Client: How does the starting design, a nanobody, sit on its target, the (S)-ureidoglycine aminohydrolase cupin domain-containing protein from an unclassified Bradyrhizobium?

Target: MNRLIAFRDCQVEPAINTPFFAELLSGDPTTTAWRLAKTDDGQVSSGFWSATPAKWRMDYKVWEFCQILEGTCVITPDGGLPQEFGPGDTFVCEPGLCGTWEVTSLLKKAFVVRRV

Nanobody: QVKLEESGGGSVQAGGSLRLSCAASGHTSGIVVMGWFRQVPGKEREGVARINTGSGRTWYADSVRDRFTISQDNAKNTVYLQMNSLKLEDTAIYYCTLIRVSRRPRLGLTLVWGQGTQVTVSS

Modelled complex:
Amino acid sequence: MNRLIAFRDCQVEPAINTPFFAELLSGDPTTTAWRLAKTDDGQVSSGFWSATPAKWRMDYKVWEFCQILEGTCVITPDGGLPQEFGPGDTFVCEPGLCGTWEVTSLLKKAFVVRRV
Amino acid sequence: QVKLEESGGGSVQAGGSLRLSCAASGHTSGIVVMGWFRQVPGKEREGVARINTGSGRTWYADSVRDRFTISQDNAKNTVYLQMNSLKLEDTAIYYCTLIRVSRRPRLGLTLVWGQGTQVTVSS
């Protein structure tokens, strides 16, 4: 196993969660995760994620960096203002973030998730 | 490439029924969702019904819930839309759609569209 993993060269069986089991508020999403790189202890994972339009409640138990590659989404922390993100935007969702995630157009993102 | 072959459209009086079919052929690996959108001339396309091909879970737009039923025959990569109690407002072009998921992450999700089938409901 070499120490450089170029995501463009990877093929993996995608994890498909077309029945979306989080607290779904609207839509009928198809979500897909391509988990491409993970540390040996499993604490950090990275890859790509995609979803069709939907809105759901979130309760972050992990640290997640996101970079939007295609499409748009709106994230609304409980007690906070909605924020829209589109291609090129980056953000972090920290453990304890509660609120709503909305995919408003077919979304593709890169992610890094760290377990706490 | 994957192809969609649609059939079952036509004309019917209000209160009548029609059944649409859509068969996927060609490169069918990775199909995870099949369903229909419809478009009334001069308006935006809207989702009508979808089925997760693996789990069989269905979704319907509120405007068609309890009147339309989507079902599948996985052996044939085919889905059916049974349309009952048809209304004038159901007149549209119905497009079969599917979602394929690639093992190559850059390709992601691909939404494929059929040619469309006219459904006309008359009084």
């Amino acid at each position: 196993m070499n120490r450089l993993i170029a995501f463009r060269d990877c093929q993996v069986e995608p994890a498909i969660n077309t029945p979306f089991f989080a607290e779904l508020l609207s839509g009928d999403p198809t979500t897909t995760a391509w988990r491409l790189a993970k540390t040996d202890d499993g604490q950090v994972s990275s890859g790509f994620w995609s979803a069709t339009p939907a809105k759901w409640r979130m309760d972050y138990k992990v640290w997640e960096f996101c970079q939007i590659l295609e499409g748009t989404c709106v994230i609304t922390p409980d007690g906070g203002l909605p924020q829209e993100f589109g291609p090129g935007d980056t953000f972090v969702c920290e453990p304890g973030l509660c609120g709503t995630w909305e995919v408003t157009s077919l979304l593709k993102k890169a992610f890094v998730v760290r377990r706490v | 490439q994957v192809k969609l072959e649609e059939s079952g459209g036509g004309s019917v009086q209000a209160g009548g029924s029609l059944r649409l079919s859509c068969a996927a052929s060609g490169h069918t690996s990775g199909i995870v969702v099949m369903g229909w959108f419809r478009q009334v001339p001069g308006k935006e396309r809207e989702g009508v019904a979808r089925i997760n091909t693996g789990s069989g879970r269905t979704w319907y737009a509120d405007s068609v819930r309890d009147r339309f039923t989507i079902s599948q025959d996985n052996a044939k990569n085919t889905v059916y839309l049974q349309m009952n109690s048809l209304k004038l407002e159901d007149t549209a072009i119905y497009y079969c759609t599917l979602i394929r998921v690639s093992r190559r992450p850059r390709l992601g999700l691909t939404l494929v569209w059929g040619q469309g089938t006219q459904v006309t409901v008359s009084s």

Consultant: Mostly through CDR3. With each chain numbered sequentially, binder Val101 and Pro105 lie against target Trp34, while binder Arg103, Arg104 and Arg106 follow the target stretch from Arg8 to Glu13. CDR1 and CDR2 reach target Ile16, Thr18, Asp28 and Thr30. All structures and binding outcomes here are computed, with no experiment behind them.

Client: Taking that as the template, what about isoleucine 99 to aspartate? This CDR3 residue grazes target Thr30 and Thr52.

Consultant: The mutant is expected to be a much weaker binder, with no reliable pose. A charge is probably costly in this sheltered spot.

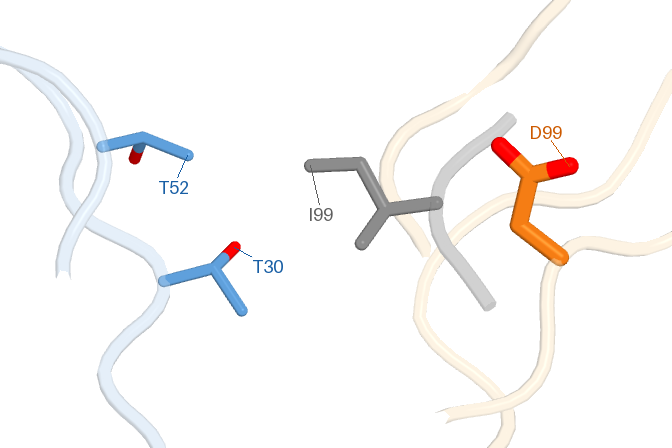
Isoleucine 99 to aspartate near target Thr30 and Thr52, with the old side chain gray, the new one orange and target residues blue. In every panel, a dashed line is a polar contact in that particular model; the text counts only contacts that most of the models share.

Client: And arginine 104 to histidine, in CDR3? The arginine rests against target Gln11.

Consultant: Expect a weaker binder. Its placement becomes uncertain, perhaps because the shorter ring cannot lie along the glutamine as arginine does.

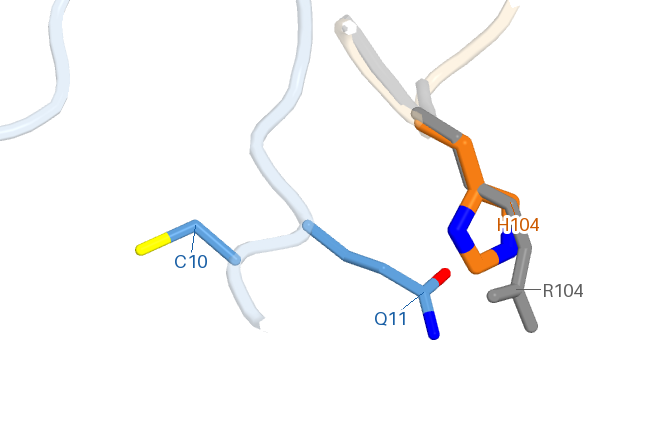
Arginine 104 to histidine beside target Cys10 and Gln11.

Client: Suppose isoleucine 99 to threonine comes with proline 105 to leucine. The isoleucine skims target Thr30 and Thr52; the proline nestles against target Trp34, Leu36 and Phe48.

Consultant: That mutant is expected to be a far weaker binder, lacking a settled pose. Proline may both brace CDR3 and fit that hydrophobic patch, but either swap could be responsible.

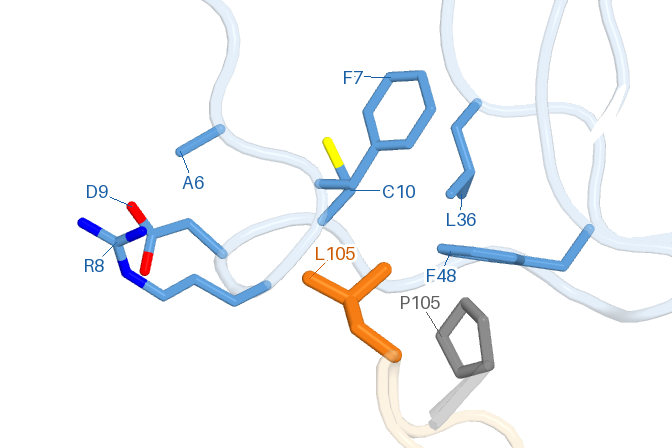
Proline 105 to leucine near target Cys10, Leu36 and Phe48.

Client: What about leucine 109 to alanine? This CDR3 leucine leans on target Ser50 and Leu106.

Consultant: It is expected to be a stronger binder and becomes the template. Alanine only brushes target Trp34, Ser50 and Leu106, but the pose shifts: binder Ile31 takes over from Val32 at target Ile16 and also meets Pro14, while binder Phe37 reaches target Pro53. Leucine's bulk may obstruct that seating.

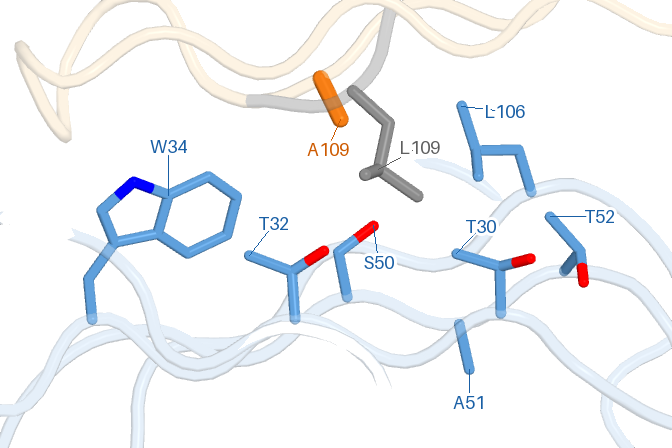
Leucine 109 to alanine near target Trp34, Ser50 and Leu106.

Client: How about isoleucine 31 to tyrosine with isoleucine 99 to glutamine? The first, in CDR1, covers target Pro14 and Ile16; the second now presses on target Thr30 and Thr52.

Consultant: A much weaker binder is expected, and no dependable pose emerges. Glutamine may repeat aspartate's polarity problem, though tyrosine could contribute.

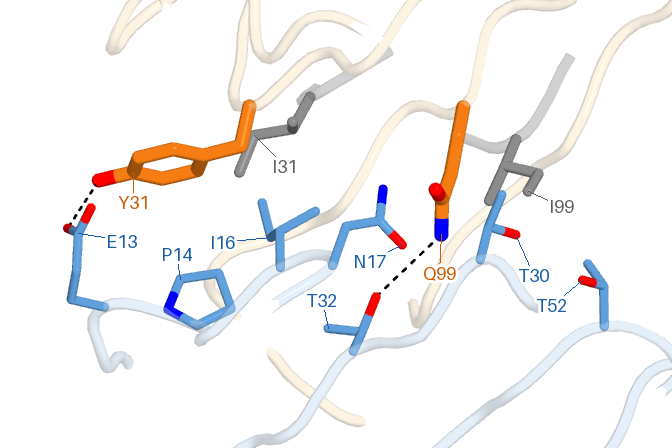
Isoleucine 31 to tyrosine and isoleucine 99 to glutamine, with target Pro14, Ile16, Thr30 and Thr52.

Client: Take arginine 50 to asparagine and arginine 103 to tyrosine. In CDR2, Arg50 forms a salt bridge with target Asp28 and hydrogen bonds along Asp28 to Thr30. Arg103 pairs with target Glu13 and bonds backbone to backbone with Val12.

Consultant: This mutant is expected to be a far weaker binder, with no convincing placement. Both swaps remove a positive partner for a target acid, and their effects cannot be separated.

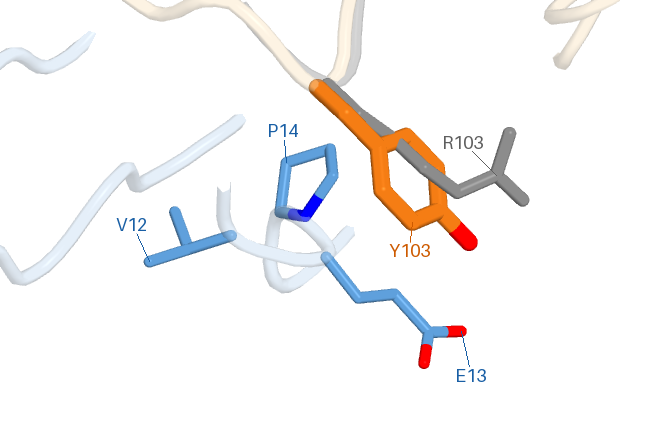
Arginine 103 to tyrosine beside target Val12, Glu13 and Pro14.

Client: And valine 33 to threonine with leucine 107 to serine? The CDR1 valine just reaches target Thr30, and the CDR3 leucine grazes target Lys108.

Consultant: Expect a much weaker binder. Threonine gains a hydrogen bond to target Thr30 and serine still brushes Lys108, but binder Ile31 and Phe37 lose their contacts. The altered seating may cost more than the new bond returns.

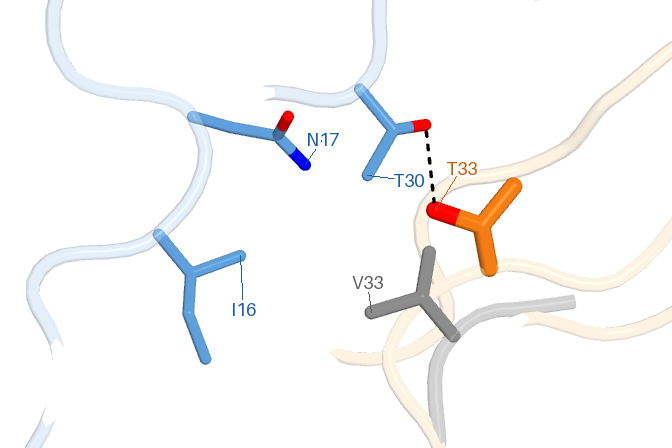
Valine 33 to threonine near target Ile16 and Thr30.

Client: What of isoleucine 31 to valine, at target Pro14 and Ile16, plus leucine 107 to lysine, at the edge of target Lys108?

Consultant: The pair is expected to give a far weaker binder, without a reliable pose. Valine offers less surface and the two lysines may repel, but neither swap is isolated.

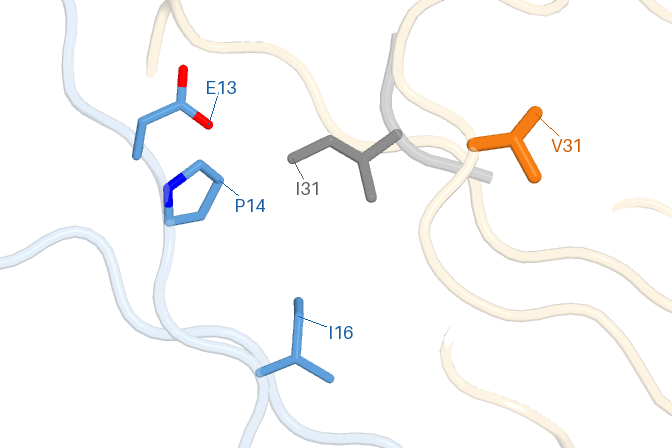
Isoleucine 31 to valine near target Pro14 and Ile16.

Client: Consider arginine 103 to leucine with proline 105 to phenylalanine. The arginine holds target Val12 and Glu13; the proline sits among target Cys10, Trp34, Leu36 and Phe48, its backbone bonded to Lys108.

Consultant: A much weaker binder is expected, with its position unresolved. Leucine cannot form the salt bridge, and phenylalanine may overfill the patch.

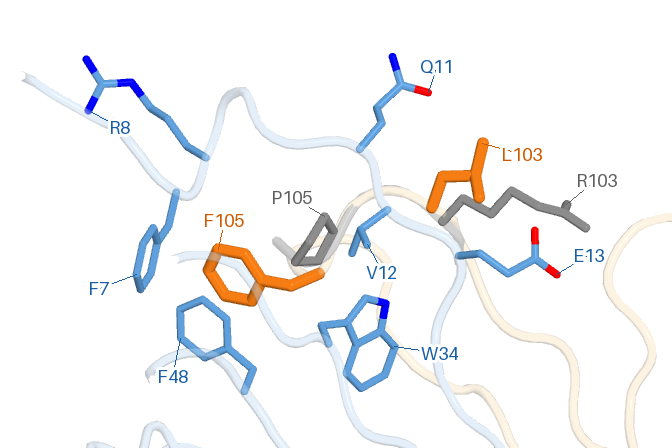
Arginine 103 to leucine and proline 105 to phenylalanine, with target Glu13, Trp34 and Phe48.

Client: And isoleucine 31 to phenylalanine with tryptophan 59 to threonine? Ile31 covers target Pro14 and Ile16, and the CDR2 tryptophan lies against target Ile16 and Asn17.

Consultant: It is expected to be a comparable binder, so the template stays. Phenylalanine keeps both contacts and adds target Glu13, while threonine makes no lasting contact. Either both swaps are tolerated or they offset each other.

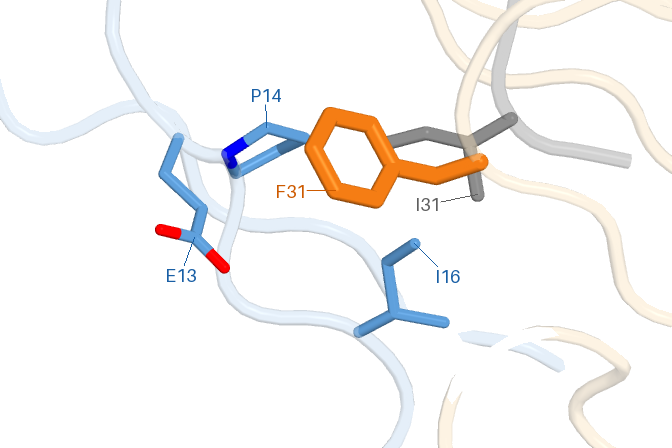
Isoleucine 31 to phenylalanine beside target Glu13, Pro14 and Ile16.

Client: What about isoleucine 99 to leucine alone, against target Thr30 and Thr52?

Consultant: Predicted binding is essentially unchanged, and the template keeps isoleucine. Leucine retains target Thr30 but loses Thr52. Set beside aspartate, this suggests hydrophobic character matters more here than exact shape.

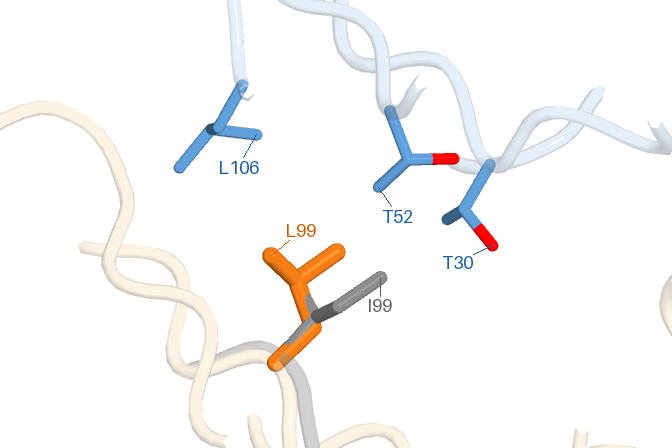
Isoleucine 99 to leucine near target Thr30 and Thr52.

Client: Now arginine 104 to asparagine and arginine 106 to leucine? Arg104 lies along target Gln11; Arg106 rests on target Arg8, its backbone bonded to Lys108.

Consultant: The mutant is expected to be a much weaker binder, with no trustworthy pose. Removing a like charge near target Arg8 might seem helpful, but both long side chains are lost, and histidine already suggests that position 104 is sensitive.

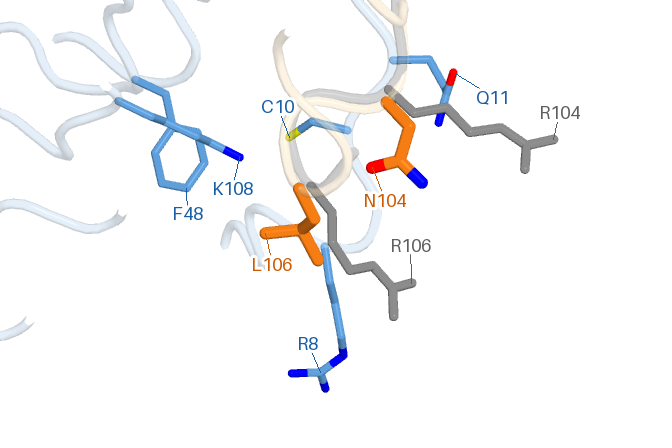
Arginine 104 to asparagine and arginine 106 to leucine, with target Arg8, Gln11 and Lys108.

Client: How does asparagine 52 to leucine fare with leucine 111 to glutamate? The CDR2 asparagine skims target Ile16, and the CDR3 leucine contacts target Leu106.

Consultant: A stronger binder is expected, and both swaps enter the template. Binder Leu52 still only skims target Ile16, Glu111 settles against target Thr52, and binder Phe37 moves from target Pro53 to Asp28. These contacts do not clearly explain the gain or assign it to either swap.

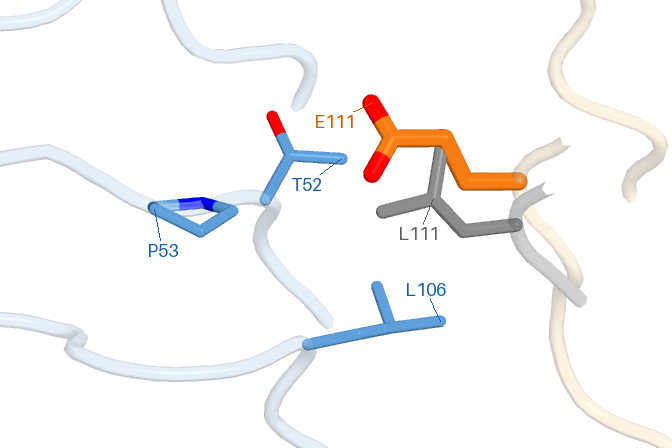
Leucine 111 to glutamate near target Thr52, Pro53 and Leu106.

Client: And glycine 108 to asparagine, in CDR3? The glycine lightly contacts target Trp34 and Lys108.

Consultant: It is expected to be a far weaker binder, even though asparagine hydrogen bonds to target Glu70. The loop may need glycine's small size or backbone freedom.

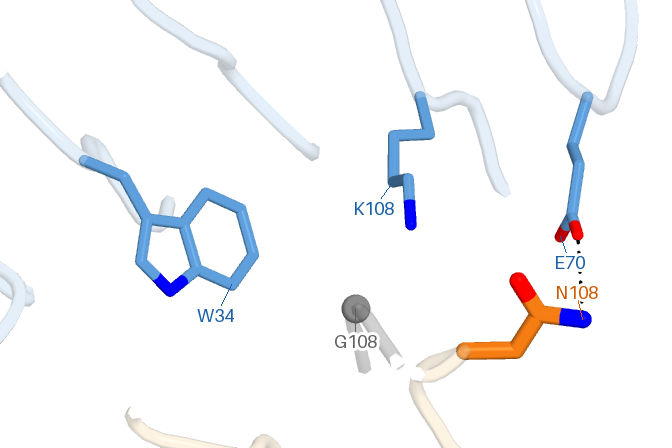
Glycine 108 to asparagine near target Trp34, Glu70 and Lys108.

Client: What about arginine 103 to lysine with glutamate 111 to serine? The arginine engages target Val12 and Glu13, and the glutamate meets target Thr52.

Consultant: Expect a weaker binder. Lysine preserves the salt bridge and backbone bond but no longer packs against target Val12, while serine leaves target Thr52 and merely grazes Leu106. Either loss could account for it.

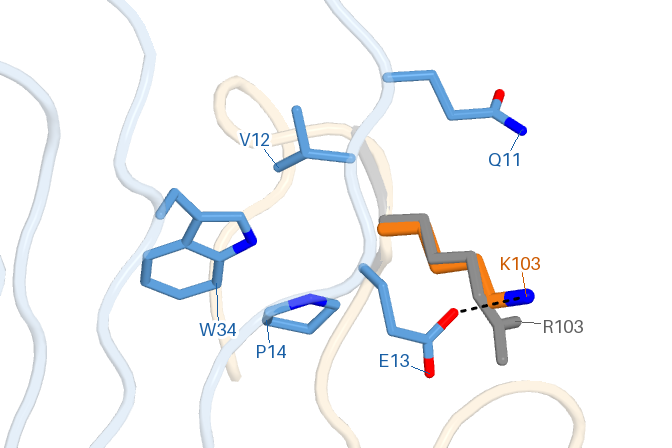
Arginine 103 to lysine beside target Val12 and Glu13.

Client: And isoleucine 99 to leucine with alanine 109 to valine? The isoleucine contacts target Thr30; the alanine brushes target Trp34, Ser50 and Leu106.

Consultant: This mutant is expected to be a stronger binder and becomes the template. Leucine keeps target Thr30, and valine fits against Trp34. Binder Gly47 gains a backbone bond to target Asp28, while binder Arg50 trades its salt bridge there for a hydrogen bond to target Thr18. Valine may fill space without leucine's bulk. It is the likelier contributor, since Leu99 alone is neutral, though on an earlier template.

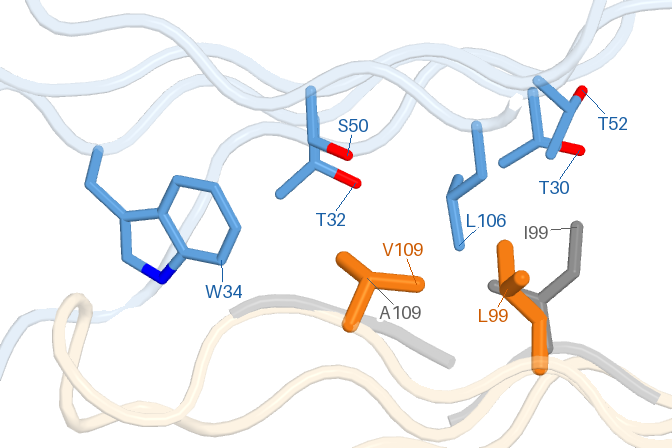
Isoleucine 99 to leucine and alanine 109 to valine, with target Thr30, Trp34 and Ser50.

Client: Which design comes out best overall?

Consultant: That last one, carrying Leu52, Leu99, Val109 and Glu111. It has a confidently predicted interface and is expected to be a much stronger binder than the start.

Final sequence: QVKLEESGGGSVQAGGSLRLSCAASGHTSGIVVMGWFRQVPGKEREGVARILTGSGRTWYADSVRDRFTISQDNAKNTVYLQMNSLKLEDTAIYYCTLLRVSRRPRLGVTEVWGQGTQVTVSS

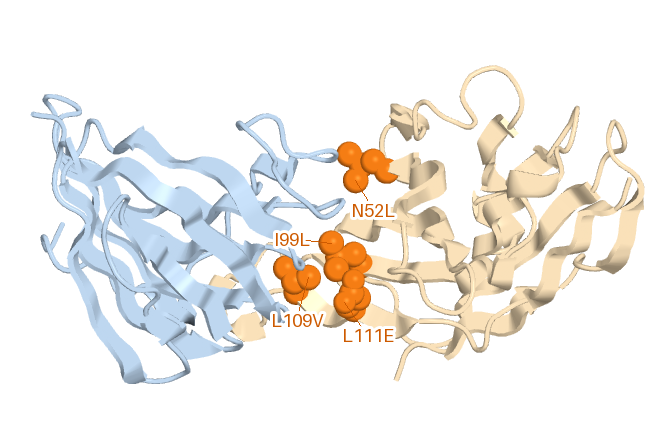
The whole final complex, with the target pale blue, the binder pale orange and side chains that differ from the start as orange spheres.

Client: So what does this target want from a binder?

Consultant: The predictions favor a CDR3 that covers the hydrophobic patch around target Trp34 with compact side chains: Val101, Pro105 and a small residue at 109, with glycine kept at 108. They favor long arginines at binder 103, 104 and 106, against target Glu13, Gln11 and Arg8 respectively, although only 104 is changed alone.

Elsewhere they favor isoleucine or leucine at binder 99 against target Thr30, a sizeable hydrophobe at 31 over target Pro14 and Ile16, and Arg50 hydrogen bonding at target Asp28. Leu52 and Glu111 are supported only as a pair. They disfavor a charge at binder 99, and probably any polar group there, as well as extra bulk at 105, 108 or 109. An added hydrogen bond does not by itself improve predicted binding.